Residue replacements in a nanobody designed against ThiS

The target was the sulfur carrier protein ThiS from a Verrucomicrobiota bacterium: MTARINGESRTVPDGSTIANLLASFDLPAKNVLVEHNGEPVARDNFSHQTIREDDRIEIISMVAGG

The starting nanobody, numbered sequentially along its chain, was: QVQLVESGGGLVQAGGSLRLSCAASGFTSNNYVLWWYRQAPGKEREWVAAILVLINKIWYADSVKGRFTISRDNAKNTVYLQMNSLKPEDTAVYYCNVELPTSGGVITDYWGQGTQVTVSA

This is the structural model for those sequences.
């Protein structure tokens, strides 16, 4: 299936969760904030929140002091 | 030591208003996310509003959009949740949660003890 991730269209395996997506980018869940279709994803829900066709996902890195 | 203290809960009738406060201490960065969660008896805890403070980006859960508003007072390091048009289904313990990045980009989260909101029919 296809989703828009940080403004770019990408192929994502069917049934992928937010946690699966982050792992595919080598992004530790503890380092990012995720917005899914305009809503923030609570960190406890990364492993349950599924991605669907044409979803919009924004991954925001948070760093201390720049 | 990071500490979060919620206040402003209470008993109100349906249609009423309350303002919750989350007073934060023990850090000076504005690069954090503050979440308001609630947990009703017999239910899982759910988020209702969130703010990424650095860029003032605010989210609301669909169940509270148009009724709840986040604001903050930078001088007091306090984030508020104004709750209007309250309904009995808003009855819950409300918690604030801060997600604060530390050195190396690791996010550490902190929780307040909660404040009870009860909305009578």
């Amino acid at each position: 299936m296809t989703a828009r991730i940080n403004g770019e269209s990408r192929t994502v395996p069917d049934g992928s969760t937010i946690a699966n997506l982050l792992a595919s980018f080598d992004l530790p869940a503890k380092n990012v904030l995720v917005e899914h279709n305009g809503e923030p994803v609570a960190r406890d829900n990364f492993s349950h929140q599924t991605i669907r066709e044409d979803d919009r996902i924004e991954i925001i890195s948070m760093v201390a002091g720049g | 030591q990071v500490q979060l203290v919620e206040s402003g809960g209470g008993l109100v009738q349906a249609g009423g208003s309350l303002r919750l406060s989350c007073a934060a201490s023990g850090f000076t960065s504005n690069n954090y996310v503050l979440w308001w969660y609630r947990q009703a008896p017999g239910k899982e805890r759910e988020w209702v509003a969130a703010i990424l403070v650095l860029i003032n980006k605010i989210w609301y859960a669909d169940s509270v959009k148009g009724r709840f508003t986040i604001s903050r007072d930078n001088a007091k390091n306090t984030v508020y949740l104004q709750m209007n048009s309250l309904k009995p289904e808003d009855t819950a313990v409300y918690y604030c949660n801060v997600e604060l990045p530390t050195s190396g980009g690791v996010i550490t989260d902190y929780w307040g003890q909660g404040t009870q909101v009860t909305v009578s029919a």

All structures and changes in binding described here came from computation, and none was checked by experiment.

1. The first mutant changed Leu52 to Phe in the binder's CDR2, where the leucine only grazed target Leu33 and Met62. The replacement was predicted to be neutral, and the starting design remained the parent sequence. The phenylalanine rested more fully against both hydrophobic residues, but that added contact brought no evident advantage.

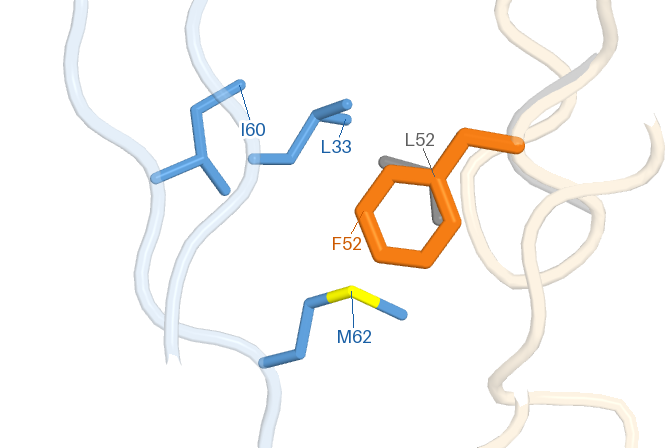
Leu52 to Phe beside target Leu33, Ile60 and Met62, with the old side chain in gray, the new one in orange and target residues in blue. In every panel, a dashed line is a polar contact in that particular model; the text counts only contacts that most of the models share.

2. In CDR1, Val33 to Met replaced a side chain that lay against target Leu33 and Met62. The mutant scored above the parent sequence and took its place. Met33 contacted target Leu33 and Pro40, while binder Leu52 settled against Leu33 and binder Trp59 lost its contact there. The longer, more flexible methionine probably fitted this nonpolar patch better than the branched valine.

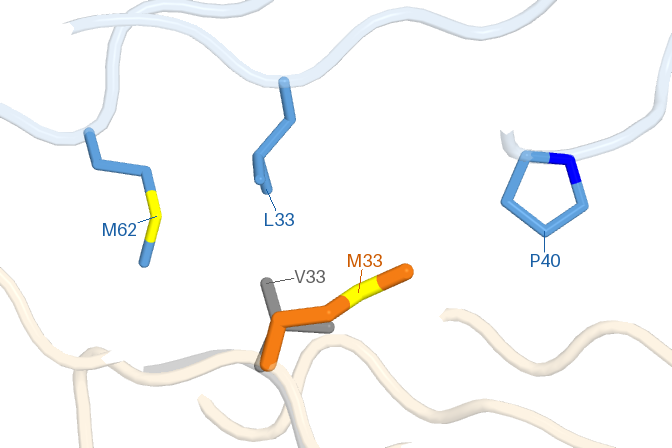
Val33 to Met with target Leu33, Pro40 and Met62.

3. This mutant combined Pro101 to His, Gly105 to His and Val106 to Ile in CDR3. Pro101 had rested on target Met62 and Val106 on target Lys30, while Gly105 brushed target Lys30 and Asn31. Predicted binding was weaker, and the parent sequence was kept. His101 hydrogen-bonded to the Met62 backbone and reached target Val63, but His105 and Ile106 made only glancing contacts, and binder Ile107 drew away from target Val32 and Arg43. The losses may have outweighed the new bond, though no single replacement could be blamed.

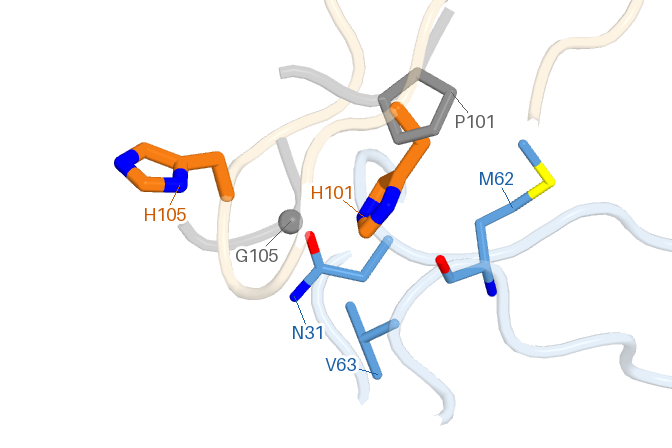
Pro101 to His and Gly105 to His with target Asn31, Met62 and Val63.

4. Thr102 to Gly and Ile107 to Pro came together in CDR3. Thr102 had no lasting contact, whereas Ile107 shared a backbone hydrogen bond with target Lys30 and lay against target Lys30, Asn31, Val32, Arg43 and Met62. The mutant was predicted to bind more tightly and became the parent sequence. Pro107 gave up those contacts, and Gly102 only skimmed target Lys30 and Asn31. Binder Glu99 traded its salt bridge with target Arg43 for packing and a hydrogen bond to that residue's backbone. Binder Trp59 regained target Leu33, while binder Lys57 lost its salt bridge to target Glu35 and binder Val106 left Lys30. The contacts alone did not explain the gain; a flexible glycine and a rigid proline may together have favored a different loop shape.

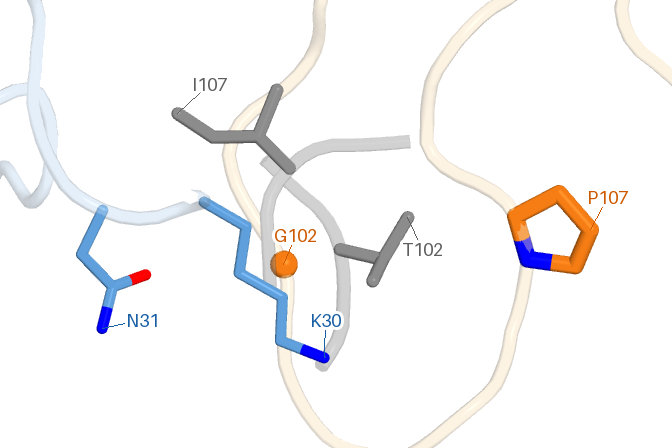
Ile107 to Pro and Thr102 to Gly near target Lys30 and Asn31, with the old binder overlaid on the new pose.

5. The next replacements were Asn30 to Ile in CDR1, with Leu100 to Ile and Val106 to Pro in CDR3. Of the old residues, only Leu100 engaged the target, through a hydrogen bond from its backbone to Arg43. The mutant scored far below the parent sequence and was dropped. None of the new residues held a contact, and the hydrogen bonds from binder Gly104 to target Lys30 and from binder Thr108 to Arg43 disappeared. Binder Asn31 gained a bond to the target Val63 backbone and binder Glu99 recovered its salt bridge, apparently too little to offset a disturbed CDR3.

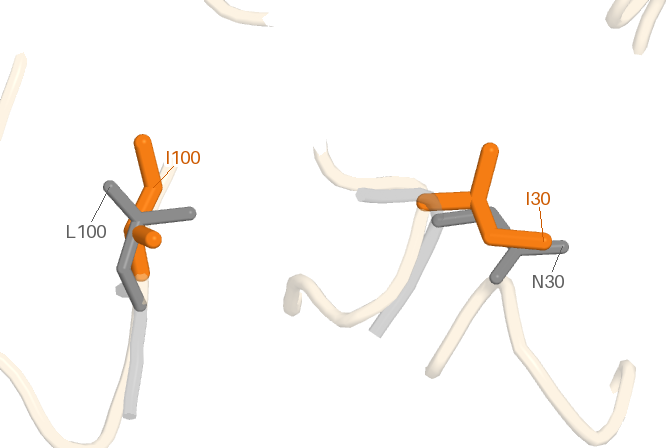
Leu100 to Ile and Asn30 to Ile, with no target residue near enough to be drawn.

6. Tyr32 to Trp in CDR1 was combined with Leu100 to Ser and Gly102 to Ser. Tyr32 had lightly touched target Met62, the Leu100 backbone had bonded to target Arg43, and Gly102 had brushed target Lys30 and Asn31. The combination was predicted to be strongly deleterious and was not kept. The binder could not be placed reliably on the target, so there were no new contacts from which to infer a cause.

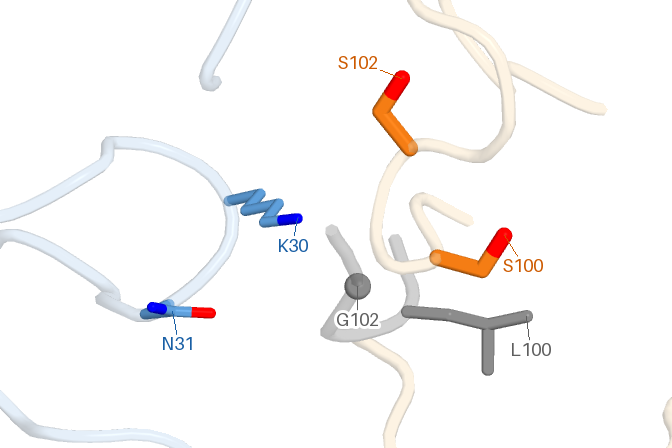
Leu100 to Ser and Gly102 to Ser with target Lys30 and Asn31.

7. Leu54 to Ile and Ile55 to Arg in CDR2 accompanied Gly104 to Glu in CDR3. Neither CDR2 residue had a persistent contact, and the Gly104 backbone had hydrogen-bonded to target Lys30. Predicted binding was stronger, so all three replacements entered the parent sequence. Arg55 grazed target Ile60 and Ser61, and Glu104 only brushed Lys30. Elsewhere, binder Lys57 recovered its salt bridge with target Glu35, and the binder Val106 backbone gained a hydrogen bond to Lys30. Those bonds, and perhaps a negative charge near the lysine, could account for the gain, but the replacements were not tested separately.

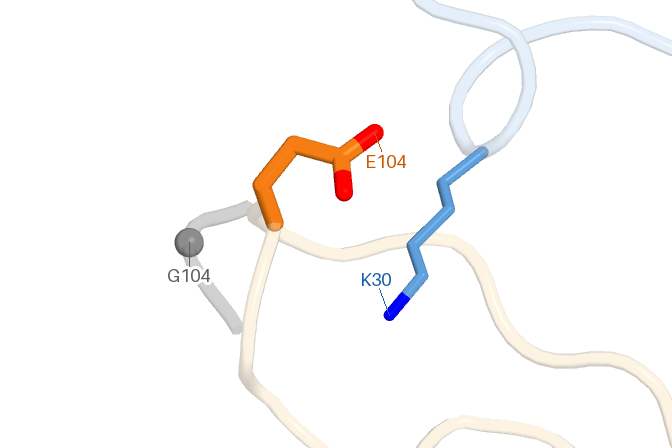
Gly104 to Glu beside target Lys30.

8. Leu100 to Ile was then made alone, at the binder residue whose backbone bonded to target Arg43. The mutant was predicted to bind far more weakly and was discarded. Ile100 lost that bond, and the hydrogen bonds from binder Glu99 and Thr108 to Arg43 and from binder Val106 to target Lys30 went too. The Glu99 salt bridge returned and binder Trp59 met target Glu39, without rescuing the design. Isoleucine branches closer to the backbone than leucine, which may have distorted the loop. This replacement could also explain much of the decline in mutant 5.

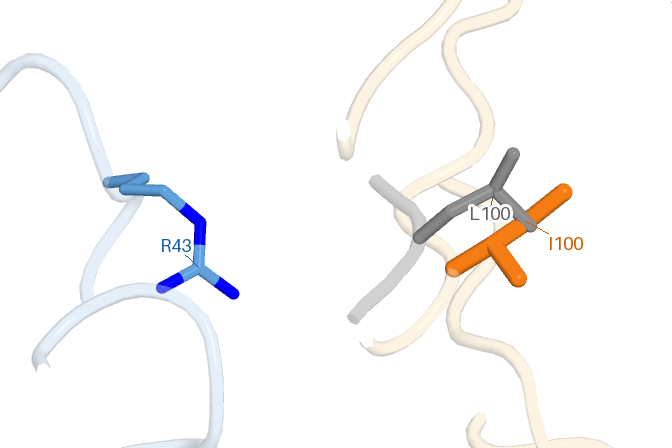
Leu100 to Ile beside target Arg43.

9. Glu99 to Val removed a CDR3 side chain that lay along target Arg43 and hydrogen-bonded to its backbone. The replacement was predicted to be deleterious, and Glu99 stayed. Valine made only marginal contact with target Arg43 and Met62, and binder Val106 lost its bond to target Lys30. A short nonpolar side chain can neither accept a hydrogen bond nor complement arginine's charge, which probably explained the result.

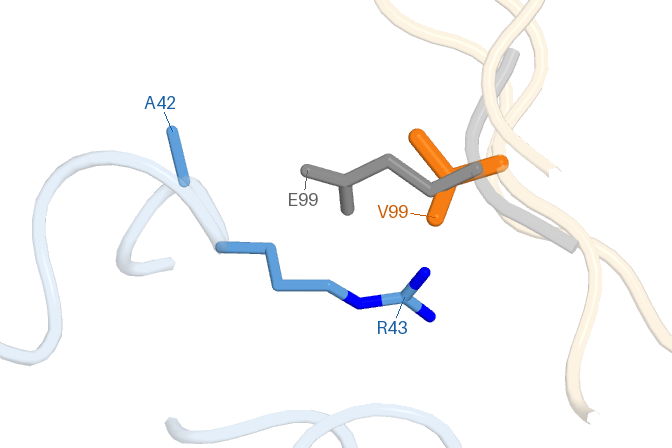
Glu99 to Val with target Ala42 and Arg43.

10. This mutant carried Asn31 to Ser in CDR1, with Val106 to Pro and Thr108 to His in CDR3. Binder Asn31 had bonded to the target Met62 backbone and Val106 to target Lys30, while Thr108 had leaned on Lys30 and hydrogen-bonded to both it and target Arg43. The mutant scored below the parent sequence, which was retained. Ser31 merely brushed Met62, and Pro106 and His108 held no contacts. Binder Arg55 engaged target Ile60 and Ser61, and binder Pro101 reached target Val63, but the lost CDR3 bonds likely mattered more.

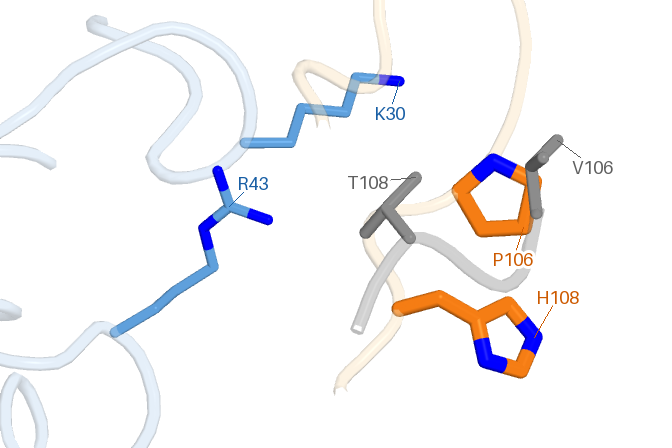
Thr108 to His and Val106 to Pro with target Lys30 and Arg43.

11. Val53 to Thr, at a CDR2 position with no stable contact, was paired with Val106 to Pro, where the backbone bonded to target Lys30. Predicted binding was weaker, and neither was carried forward. Pro106 lost the bond and just reached target Asp44. Binder Ile54 gained contact with target Met62 and Ala64, and binder Lys57 with target Ile60. Proline's ring may have restricted the backbone unfavorably, although a cost from Thr53 could not be excluded.

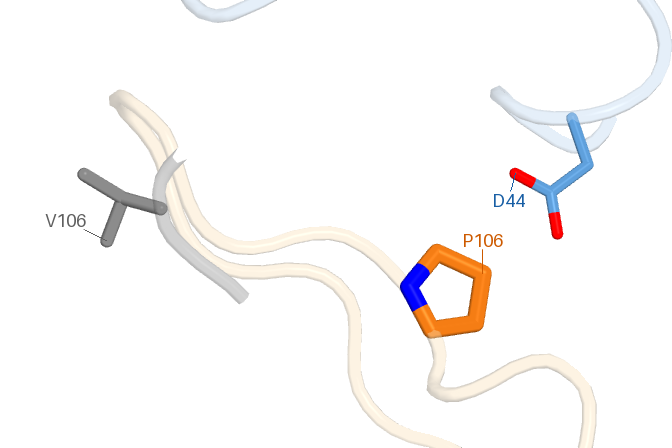
Val106 to Pro near target Asp44, with the old binder overlaid on the new pose.

12. On its own, Asn31 to Ser altered the binder side chain that hydrogen-bonded to the target Met62 backbone. The mutant scored about level with the parent sequence and did not replace it. Serine made the same bond, suggesting that either small polar residue could serve. Binder Leu52 gained contact with Met62, and binder Arg55 with target Ile60 and the Ser61 backbone, to no clear benefit.

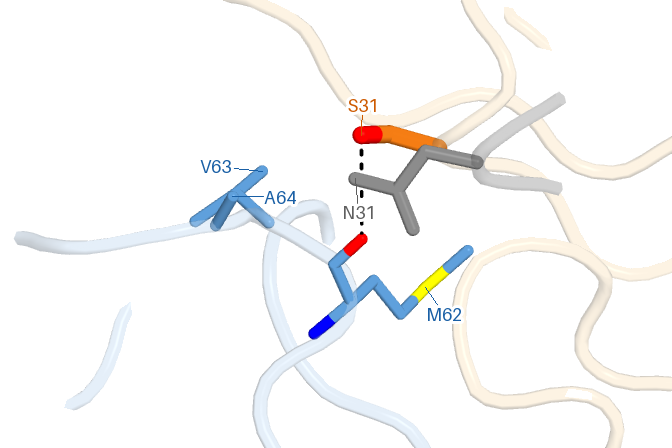
Asn31 to Ser with target Met62, Val63 and Ala64.

13. Thr108 to Ser took a methyl group from the binder residue that rested on target Lys30 and hydrogen-bonded to it and to target Arg43. Predicted binding was essentially unchanged, and the parent sequence kept its threonine. Ser108 preserved all these interactions, so the hydroxyl group shared by the two residues appeared to be the useful part.

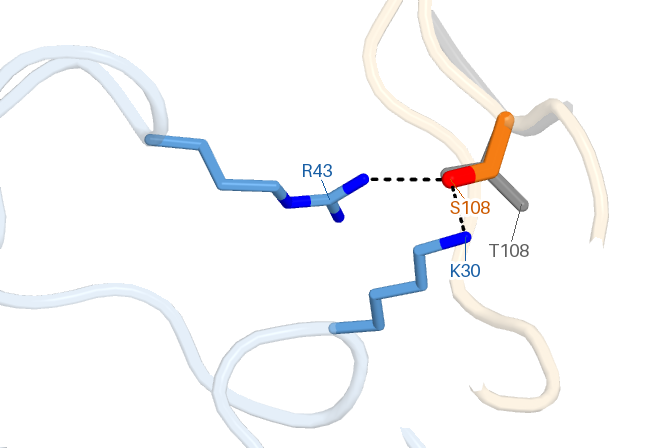
Thr108 to Ser with target Lys30 and Arg43.

14. Asn31 to Ser and Val106 to Pro were next paired, at binder positions bonded to target Met62 and Lys30, respectively. The mutant was predicted to bind more weakly and was set aside. Both bonds vanished, as did the one from binder Thr108 to target Arg43, despite added CDR2 contacts with target Ile60 and Ser61. Because Ser31 alone had been neutral, the proline was the likely cause, in agreement with mutants 10 and 11.

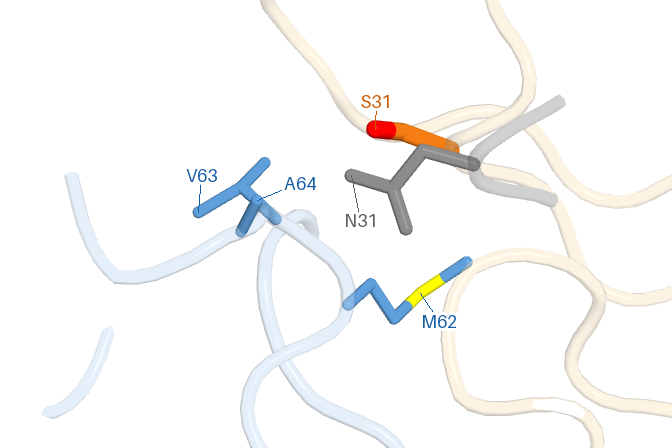
Asn31 to Ser in the double mutant, with target Met62, Val63 and Ala64.

15. Gly102 to Trp put a large aromatic side chain where CDR3 had only skimmed target Lys30 and Asn31. It scored below the parent sequence, and glycine was retained. Trp102 lay against Lys30 and used its backbone to hydrogen-bond with both target residues, but binder Val106 lost its own bond to Lys30. The local gains may have come at the expense of the fit further along the loop.

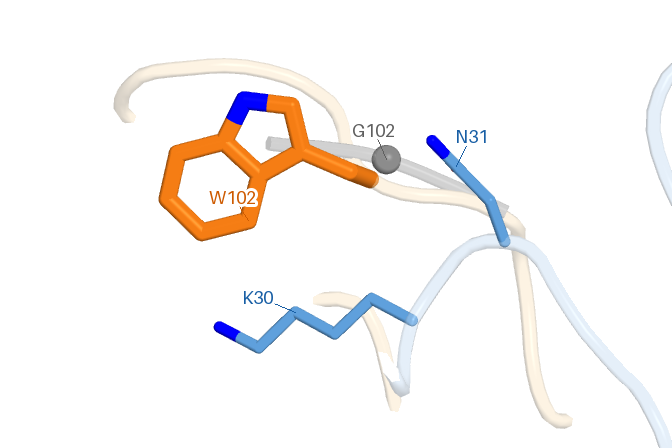
Gly102 to Trp with target Lys30 and Asn31.

16. In CDR1, Asn30 to Ile was combined with Asn31 to Ser. The former position had no regular target contact, and the latter bonded to the target Met62 backbone. The pair was predicted to be neutral, leaving the parent sequence unchanged. Ile30 stayed clear of the target and Ser31 kept the bond, which probably explained the tolerance. CDR2 gained contacts with target Ile60 and Ser61, while binder Pro101 slipped off Met62.

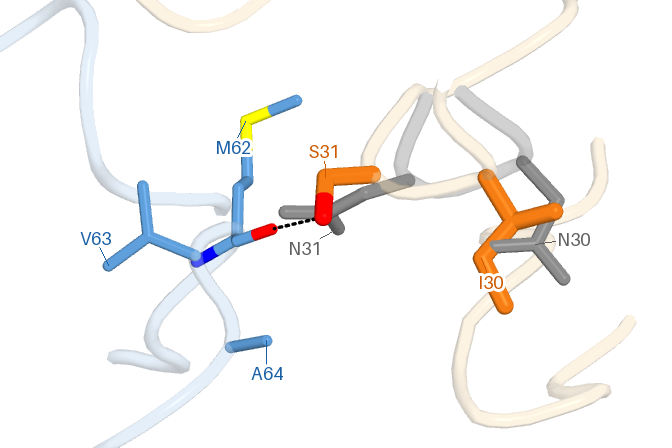
Asn31 to Ser and Asn30 to Ile with target Met62, Val63 and Ala64.

17. Asn31 to Ser was joined by Asn56 to Asp in CDR2 and Asp109 to Ser in CDR3. Binder Asn31 had bonded to target Met62, Asn56 had no settled contact, and Asp109 had sat near the similarly charged target Asp44. The combination was predicted to be deleterious and was not adopted. Ser31 kept its bond, Asp56 and Ser109 stayed off the target, and other CDR2 residues gained contacts with target Ile60, Ser61 and Ala64. The contacts did not explain the decline, since removing a repulsion would ordinarily be expected to help.

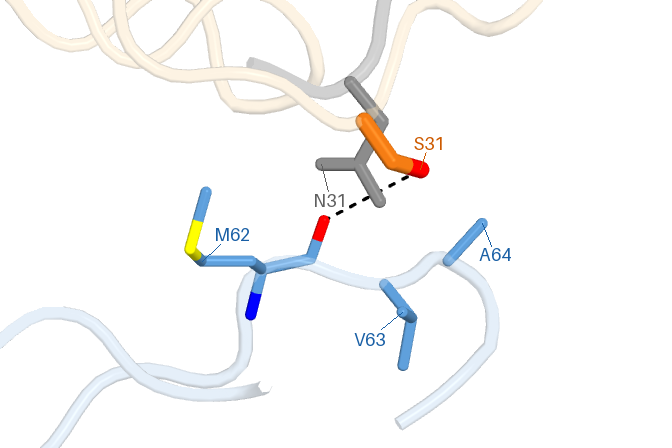
Asn31 to Ser in the triple mutant, with target Met62, Val63 and Ala64.

18. Gly102 to Gln introduced a polar side chain at the binder position that lightly touched target Lys30 and Asn31. Predicted binding was weaker, and the parent sequence stood. Like tryptophan, glutamine rested on Lys30 and made backbone hydrogen bonds to both residues, while binder Val106 lost its bond. The same pattern from such different side chains suggested that the loop depended on glycine's small size or backbone freedom.

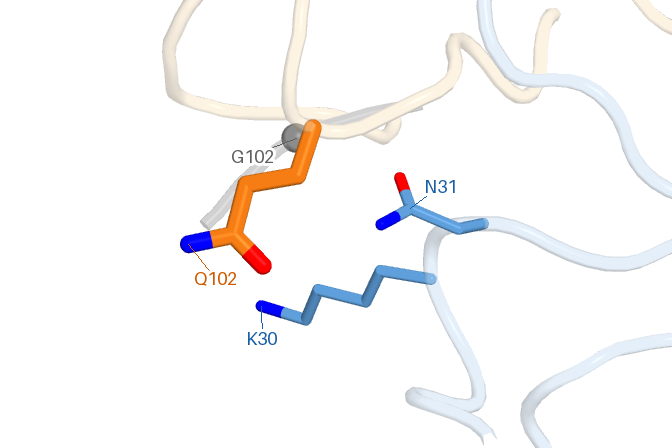
Gly102 to Gln with target Lys30 and Asn31.

The best design overall was mutant 7, which carried Val33 to Met, Leu54 to Ile, Ile55 to Arg, Thr102 to Gly, Gly104 to Glu and Ile107 to Pro. It scored far above the starting design, and its interface was predicted with moderate confidence.

Its sequence was: QVQLVESGGGLVQAGGSLRLSCAASGFTSNNYMLWWYRQAPGKEREWVAAILVIRNKIWYADSVKGRFTISRDNAKNTVYLQMNSLKPEDTAVYYCNVELPGSEGVPTDYWGQGTQVTVSA

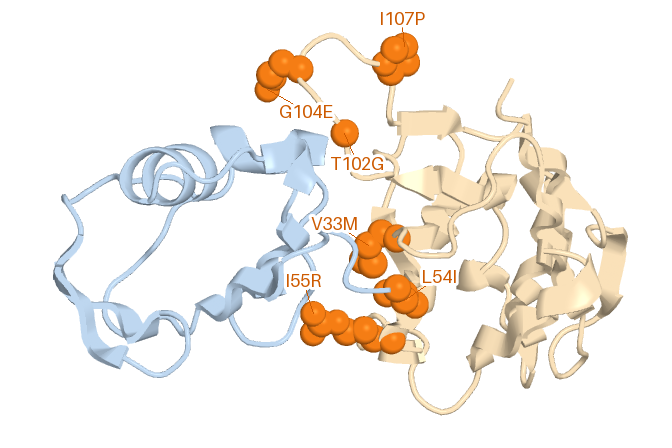
The whole final complex, with the target in pale blue, the binder in pale orange and side chains that differ from the start as orange spheres.

Against this target, the predictions favored hydrophobic cover over Leu33 and the loop from Pro40 to Ala42. Binder Met33, Trp35, Trp47, Leu52 and Trp59 supplied it, with methionine preferred to valine at position 33 and phenylalanine tolerated at 52. Binder Lys57 and Trp59 also gave target Glu35 polar partners, although neither the lysine nor these tryptophans were ever varied. Target Met62 was met by binder Pro101 and by a small hydrogen-bonding side chain, Asn or Ser, at binder position 31.

The predictions also favored a CDR3 shaped to hydrogen-bond with target Lys30 and Arg43, often through its own backbone. That meant Glu at 99, Leu at 100, Gly at 102, Val at 106 and a hydroxyl from Thr or Ser at 108, in a loop that also carried Glu104 and Pro107. They disfavored Val at 99, Trp or Gln at 102, Pro at 106 and especially Ile at 100. Extra contacts elsewhere did not improve predicted binding when they came at the cost of this network.